# Designing a nanobody against tRNA(adenine(34)) deaminase

Target, tRNA(adenine(34)) deaminase from ecological metagenomes: MKSKRLDDCYLYTTFEPCPMCTSAVIWAKMKGIVFGANMNDETEQCPQRIKIRCFNIIKKGTPKLELYSNFMRKECKELLKLCR

Starting nanobody, numbered sequentially like the target: QVQLVESGGGLVQAGGSLRLSCAASGRTDDIYAMGWFRQAPGKEREFVAAIEDLYDRTYYADSVKGRFTISRDNAKNTVYLQMNSLKPEDTAVYYCAAMNTVSRRPYLEELYDYWGQGTQVTVSS

Predicted complex (target, then binder):
């Protein structure tokens, strides 16, 4: 494969992506992001360290990204209890 | 926390227009979508319109499509509902609401975390 782009790819993640991960998706020119738990679902075991919502970064970036949330949110929230 | 203050309600003749405003304050960077709901006397509160922060995607109830337009100003802290061709059945208390949860279904009332006190719109025949 000789492509230097991920424009057919989505990032799937359990927790709303942090600014670093969101920026990486933008730089990789991926098609979008799908995540389960929102920032407000954080736990003491798995806190958001940078409290910047991913959509605030995405709207300032190019190209445009698709953004979906609540994918298996209950299951993803349970996984946040296991981060230590 | 987020506070929402509605304005622009009032009495208008059928066929007329009103523009509602909702100013948000507080932690407005957490708001993913803002919308309007309405409740007529003796009826359940119903969805009217919503706008997402990301790419300004808009949503409308079928009963208002083509007559109402939701928009946001450059500050992103205020949303507007332009209501044209008003009918007596549009008479209701209109509530501004905001949600922090990312969702492609902002017509779902249960997703909204913050609510204004409401503004009365009365459309006379």
């Amino acid at each position: 494969m000789k492509s230097k782009r991920l424009d057919d790819c989505y990032l799937y993640t359990t927790f709303e992506p942090c600014p670093m991960c969101t920026s990486a998706v933008i730089w990789a020119k991926m098609k979008g992001i799908v995540f389960g738990a929102n920032m407000n679902d954080e736990t003491e075991q798995c806190p958001q360290r940078i409290k910047i919502r991913c959509f605030n970064i995405i709207k300032k970036g190019t190209p445009k990204l698709e953004l979906y949330s609540n994918f298996m949110r209950k299951e993803c929230k349970e996984l946040l209890k296991l981060c230590r | 926390q987020v506070q929402l203050v509605e304005s622009g309600g009032g009495l208008v003749q059928a066929g007329g227009s009103l523009r509602l405003s909702c100013a948000a304050s507080g932690r407005t960077d957490d708001i993913y979508a803002m919308g309007w709901f309405r409740q007529a006397p003796g009826k359940e509160r119903e969805f009217v319109a919503a706008i997402e922060d990301l790419y300004d995607r808009t949503y409308y109830a079928d009963s208002v499509k083509g007559r109402f337009t939701i928009s946001r100003d450059n500050a992103k802290n205020t949303v507007y509902l332009q209501m044209n061709s008003l009918k007596p059945e549009d008479t209701a208390v209109y509530y501004c609401a905001a949600m922090n949860t990312v969702s492609r279904r902002p017509y779902l009332e249960e997703l909204y975390d913050y609510w204004g006190q409401g503004t009365q719109v009365t459309v006379s025949s």

Every structure here is computed, and every gain, loss or tie is an estimate rather than a measurement.

## Trial 1: D30W and Y55R

Together, D30W and Y55R are expected to reduce affinity greatly. In the starting binder, the backbone of Asp30 in CDR1 hydrogen-bonds to target Arg53. Tyr55 in CDR2 rests against target Lys64 and hydrogen-bonds to the Leu65 backbone. The variant cannot be placed reliably, so its contacts are unknown. Arginine may be repelled by Lys64, but the bulky tryptophan could also be responsible.

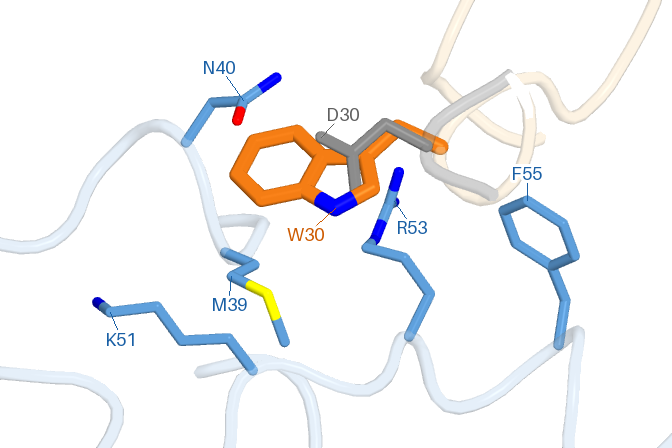
D30W near target Lys51, Arg53 and Phe55, with the old side chain gray, the new one orange and target residues blue. Here and below, any dashes link polar atoms that lie close in one sampled model; the text counts only contacts that most of the models share.

## Trial 2: Y32F, N100Y and T101D

This combination of Y32F, N100Y and T101D gives a predicted gain. In CDR3, Asn100 offered only a backbone hydrogen bond to target Arg53. Tyr100 keeps it, lies against target Asn38, Asn40 and Arg53, and hydrogen-bonds to the side chain and backbone of Asn40. Asp101 hydrogen-bonds to target Asn70, which threonine only grazed, while Phe32 in CDR1 preserves the contact with target Phe55.

These additions apparently outweigh the loss of backbone hydrogen bonds from binder Val102 to target Asn38 and Asn70. All three mutations carry forward.

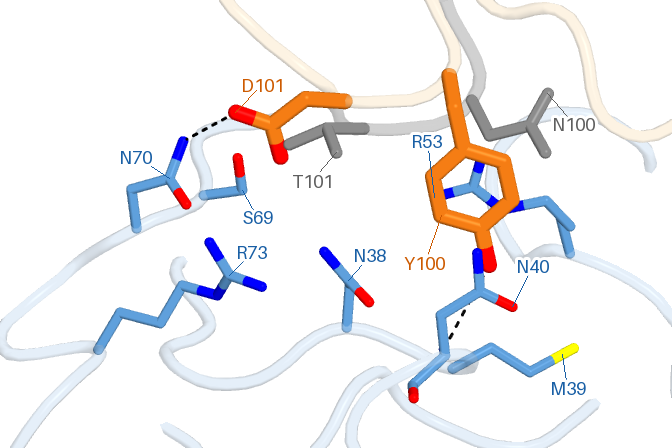
N100Y and T101D beside target Asn38, Asn40, Arg53 and Asn70.

## Trial 3: F32Y, Y100N and R104P

With F32Y, Y100N and R104P, the design is far inferior by the score to the best design so far. Tyr32 still meets target Phe55, but Asn100 retains only its backbone bond to target Arg53. In CDR3, Pro104 gives up arginine's contact with target Tyr68 and finds no stable replacement. Proline also restricts the backbone, which may disturb the loop.

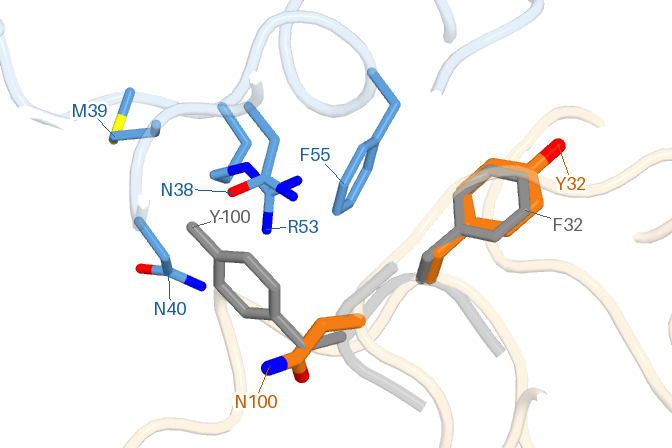
Y100N and F32Y among target Asn38, Asn40, Arg53 and Phe55.

## Trial 4: D29T, Y100V and D101Y

The predicted effect of D29T, Y100V and D101Y is negative. Thr29 in CDR1 keeps the backbone hydrogen bond to target Asn56. Tyr101 adds packing with target Asn38, Asn70 and Arg73 and hydrogen-bonds to the latter two. Val100, however, loses all of tyrosine's side-chain contacts. A ring at binder position 101 does not seem to compensate for removing its neighbour's.

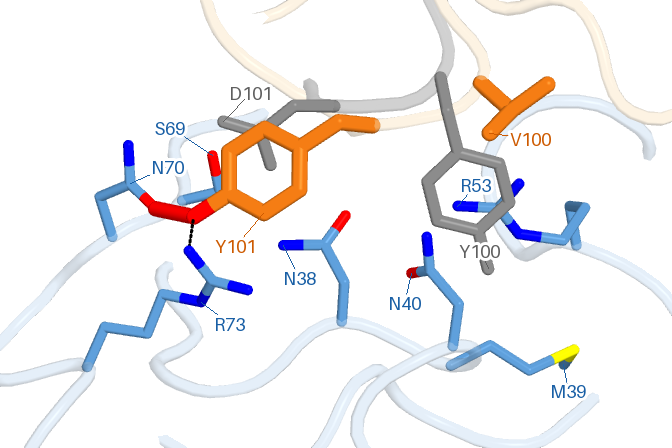
Y100V and D101Y near target Asn38, Asn40, Arg53, Asn70 and Arg73.

## Trial 5: D53M and Y100E

D53M with Y100E brings a predicted loss. Binder Asp53, in CDR2, contacts target Phe55 and forms a salt bridge with target Lys59, whereas uncharged methionine only brushes the lysine. Glu100 still hydrogen-bonds to target Asn40 but lacks the ring's packing. Either loss could matter, and a new salt bridge from binder Asp101 to target Arg73 does not rescue the design.

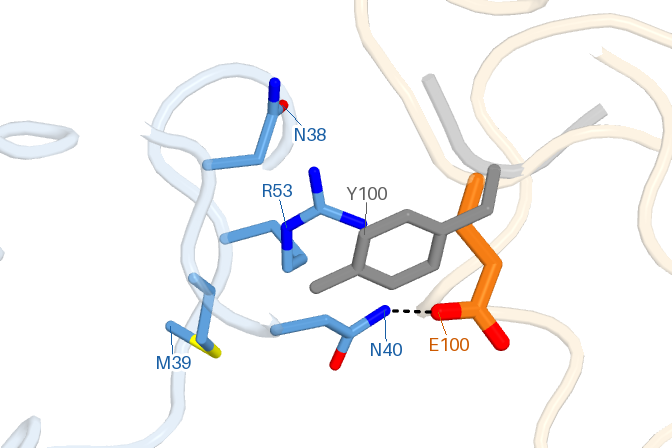
Y100E beside target Asn38, Asn40 and Arg53.

## Trial 6: F32Y, Y100D and R104Y

A large drop in affinity is expected from F32Y, Y100D and R104Y. No dependable binding mode emerges, leaving the contacts with target Phe55 and Tyr68 uncertain. Aspartate is probably too short to cover the surface that binder Tyr100 occupies, though this trial cannot separate the three mutations.

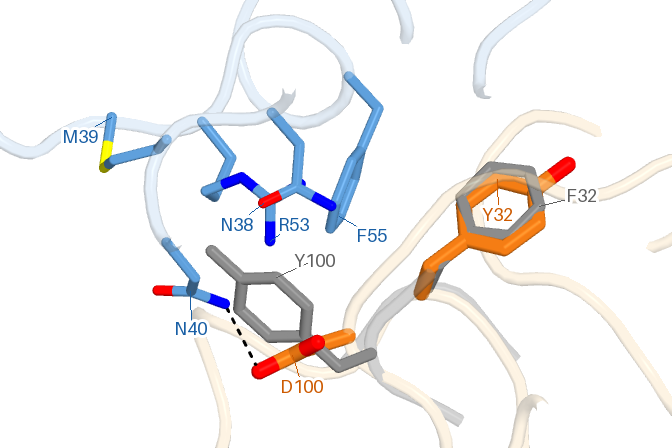
Y100D and F32Y with target Asn38, Asn40, Arg53 and Phe55.

## Trial 7: L54F, Y100R and S103R

The variant carrying L54F, Y100R and S103R is greatly inferior by the score, and its placement is uncertain. Leu54 in CDR2 had nestled against target Ile58, Lys59 and Leu67, where phenylalanine may be too bulky. Arg100 could bring positive charge close to target Arg53, and Arg103 replaces a small serine that only skimmed target Ser69.

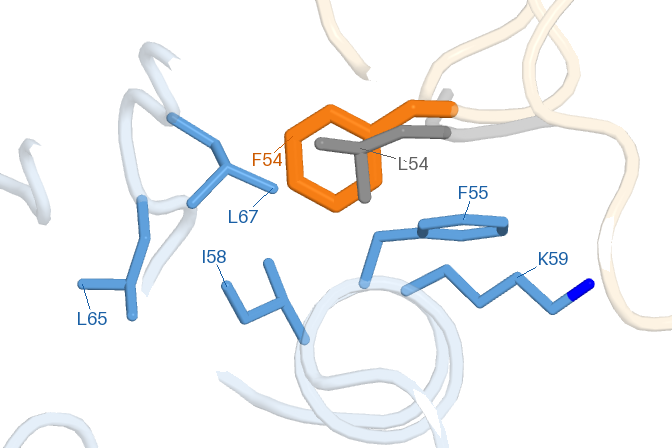
L54F among target Phe55, Ile58, Lys59 and Leu67.

## Trial 8: F32Y and Y100N

On their own, F32Y and Y100N are expected to reduce affinity. Either ring at binder position 32 contacts target Phe55, so the likelier cause is losing Tyr100's packing and its hydrogen bonds to target Asn40. Trial 3 differed only by R104P and fell further, which suggests that proline carries its own cost.

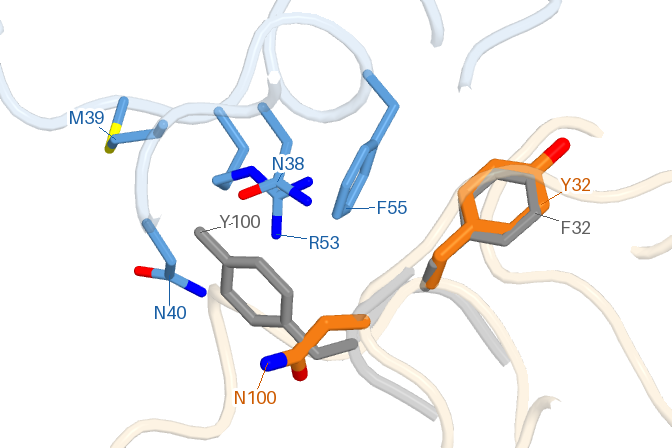
Y100N and F32Y next to target Asn38, Asn40, Arg53 and Phe55.

## Trial 9: F32L, Y55R and R104K

Combining F32L, Y55R and R104K produces a large predicted loss. The model finds no convincing arrangement of the complex. The mutations remove the binder's rings beside target Phe55 and Lys64 and shorten the side chain facing target Tyr68. Arg55 also featured in trial 1, making charge repulsion plausible but unproven.

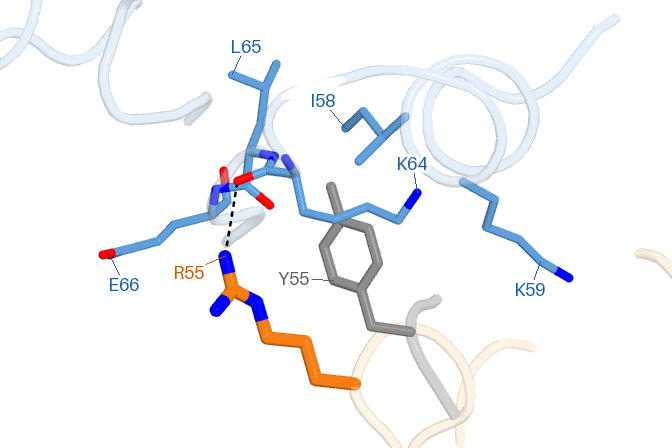
Y55R near target Lys59, Lys64 and Leu65.

## Trial 10: Y55H

Y55H alone has a negative predicted effect. Like tyrosine, histidine touches target Lys64 and hydrogen-bonds to the Leu65 backbone. Nearby, binder Leu54 takes over from Asp53 in contacting target Phe55. The contacts do not clearly explain the loss, though the smaller ring may cover the lysine less well.

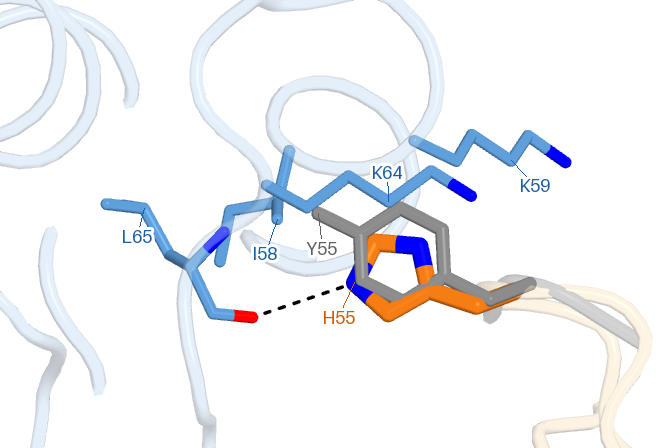
Y55H beside target Lys64 and Leu65.

## Trial 11: D53F and Y55F

The pair D53F and Y55F is inferior by the score. Binder Phe53 loses the salt bridge and scarcely reaches target Lys59. At binder position 55, phenylalanine still leans on target Lys64 but has no hydroxyl to bond with the Leu65 backbone. Both mutations remove a polar interaction, so their costs cannot be separated.

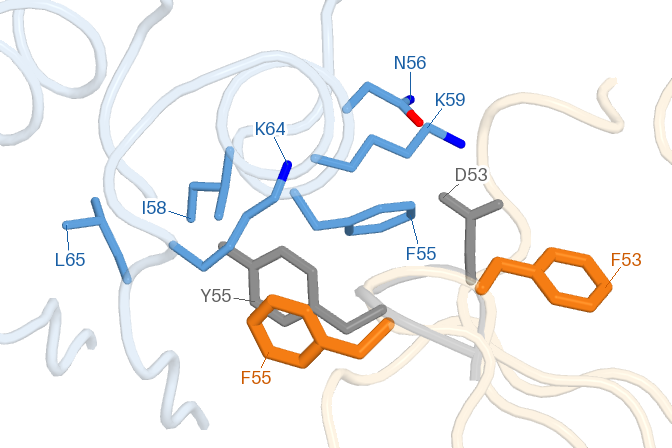
D53F and Y55F near target Phe55, Lys59, Lys64 and Leu65.

## Trial 12: R104Y

By itself, R104Y is expected to enhance affinity. Tyrosine keeps the contact with target Tyr68 and adds a hydrogen bond to the Leu67 backbone. Its flat ring probably suits this exposed strand better than a flexible arginine does. Elsewhere, binder Leu54 gains contact with target Phe55, while binder Val102 loses target Phe35.

R104Y joins the best design so far. The result also suggests that the loss in trial 6 came from the accompanying mutations.

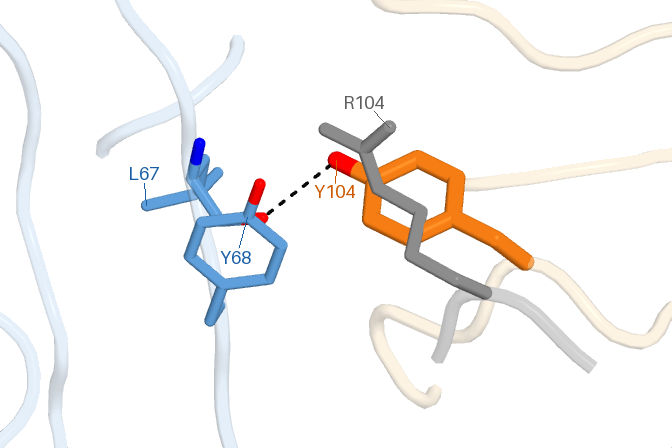
R104Y beside target Leu67 and Tyr68.

## Trial 13: F32L, Y100W and D101S

For F32L, Y100W and D101S, the predicted effect is strongly negative, with no trustworthy model of the complex. Tryptophan is larger than tyrosine and lacks its hydroxyl, so it may fit poorly beside target Asn40. Leu32 and Ser101 could also weaken the contacts with target Phe55 and Asn70, respectively.

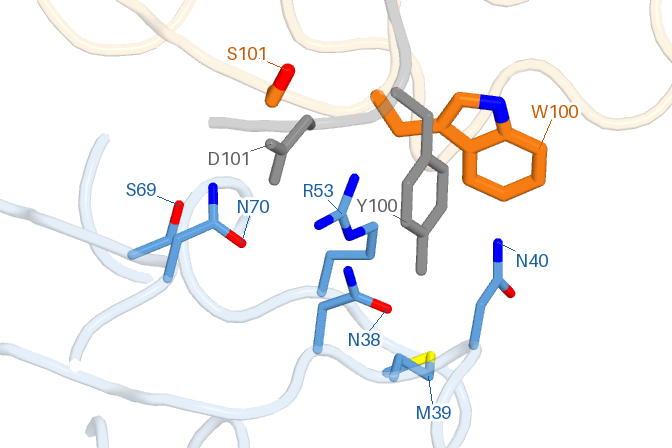
Y100W and D101S laid onto the earlier design's pose, near target Asn38, Asn40, Arg53 and Asn70.

## Trial 14: Y55S and Y104D

Making Y55S and Y104D leads to a steep predicted loss, and the binder's position becomes uncertain. Each tyrosine had combined packing, against target Lys64 or Tyr68, with a hydrogen bond to the target backbone. Serine and aspartate can form hydrogen bonds but probably lack the reach and surface needed here.

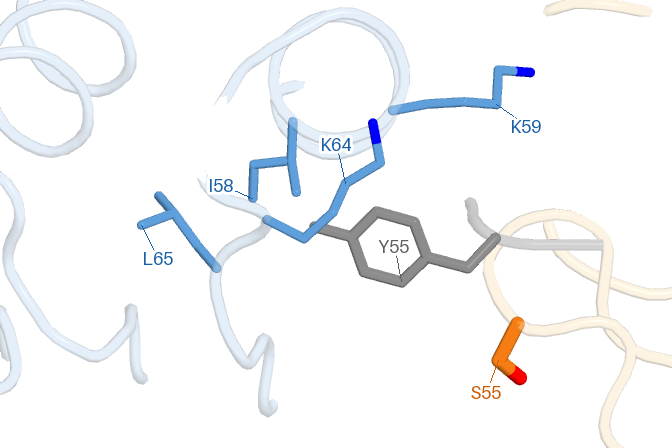
Y55S near target Lys64 and Leu65.

## Trial 15: D29E and I31Y

With D29E and I31Y, both in CDR1, the design is superior by the score. Glu29 keeps the backbone hydrogen bond to target Asn56, and Tyr31 only grazes target Phe55, as isoleucine did. Binder Asp53 loses some packing with target Lys59. These contacts do not explain the gain, and neither mutation can be credited alone. Both carry forward.

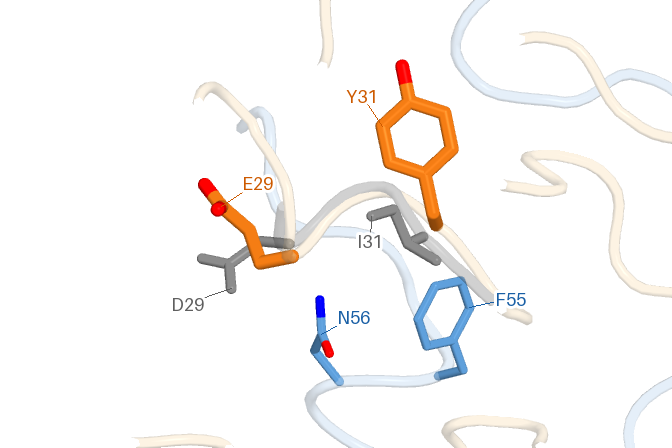
D29E and I31Y near target Phe55 and Asn56.

## Trial 16: Y104R

The reversion Y104R is expected to reduce affinity. Arginine now makes the hydrogen bond to the target Leu67 backbone but no longer lies against Tyr68, and binder Asp30 loses its packing with target Arg53. Together with trial 12, this suggests that tyrosine's advantage lies in supplying packing and the hydrogen bond at once.

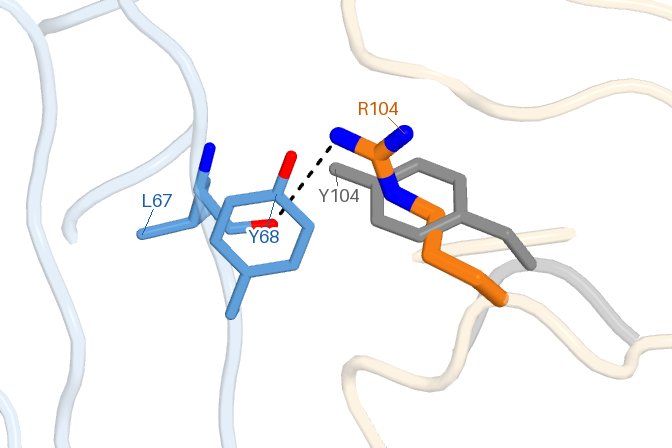
Y104R beside target Leu67 and Tyr68.

## The final design

The best design overall comes from trial 15 and carries D29E, I31Y, Y32F, N100Y, T101D and R104Y. It is far superior to the starting nanobody by the score, and its interface is predicted with confidence.

Final sequence: QVQLVESGGGLVQAGGSLRLSCAASGRTEDYFAMGWFRQAPGKEREFVAAIEDLYDRTYYADSVKGRFTISRDNAKNTVYLQMNSLKPEDTAVYYCAAMYDVSYRPYLEELYDYWGQGTQVTVSS

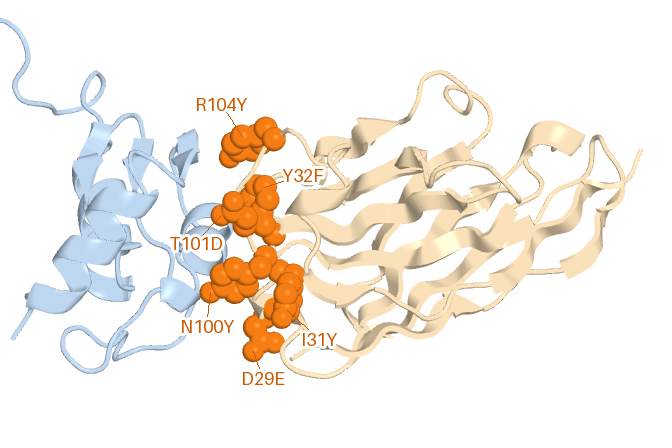
The final complex, with the target pale blue, the binder pale orange and side chains that differ from the start as orange spheres.

## What this target wants from a binder

The predictions favor tyrosines that both pack and hydrogen-bond. Binder Tyr55 does this at target Lys64 and Leu65, and Tyr104 at target Leu67 and Tyr68, with single mutations supporting each. Binder Tyr100 does so at target Asn38, Asn40 and Arg53, although it was only ever changed alongside other residues.

The favored design also covers target Phe55 with nonpolar Phe32, Leu54 and Val102. Binder Asp53 supplies a negative charge for target Lys59, and Asp101 a hydrogen bond to target Asn70. Binder positions 29 and 30 hold target Asn56 and Arg53 through backbone hydrogen bonds.

The predictions disfavor replacing those three tyrosines and placing proline at binder position 104. More tentatively, they argue against removing the charge at binder position 53 or adding arginine near the target's lysines and arginines.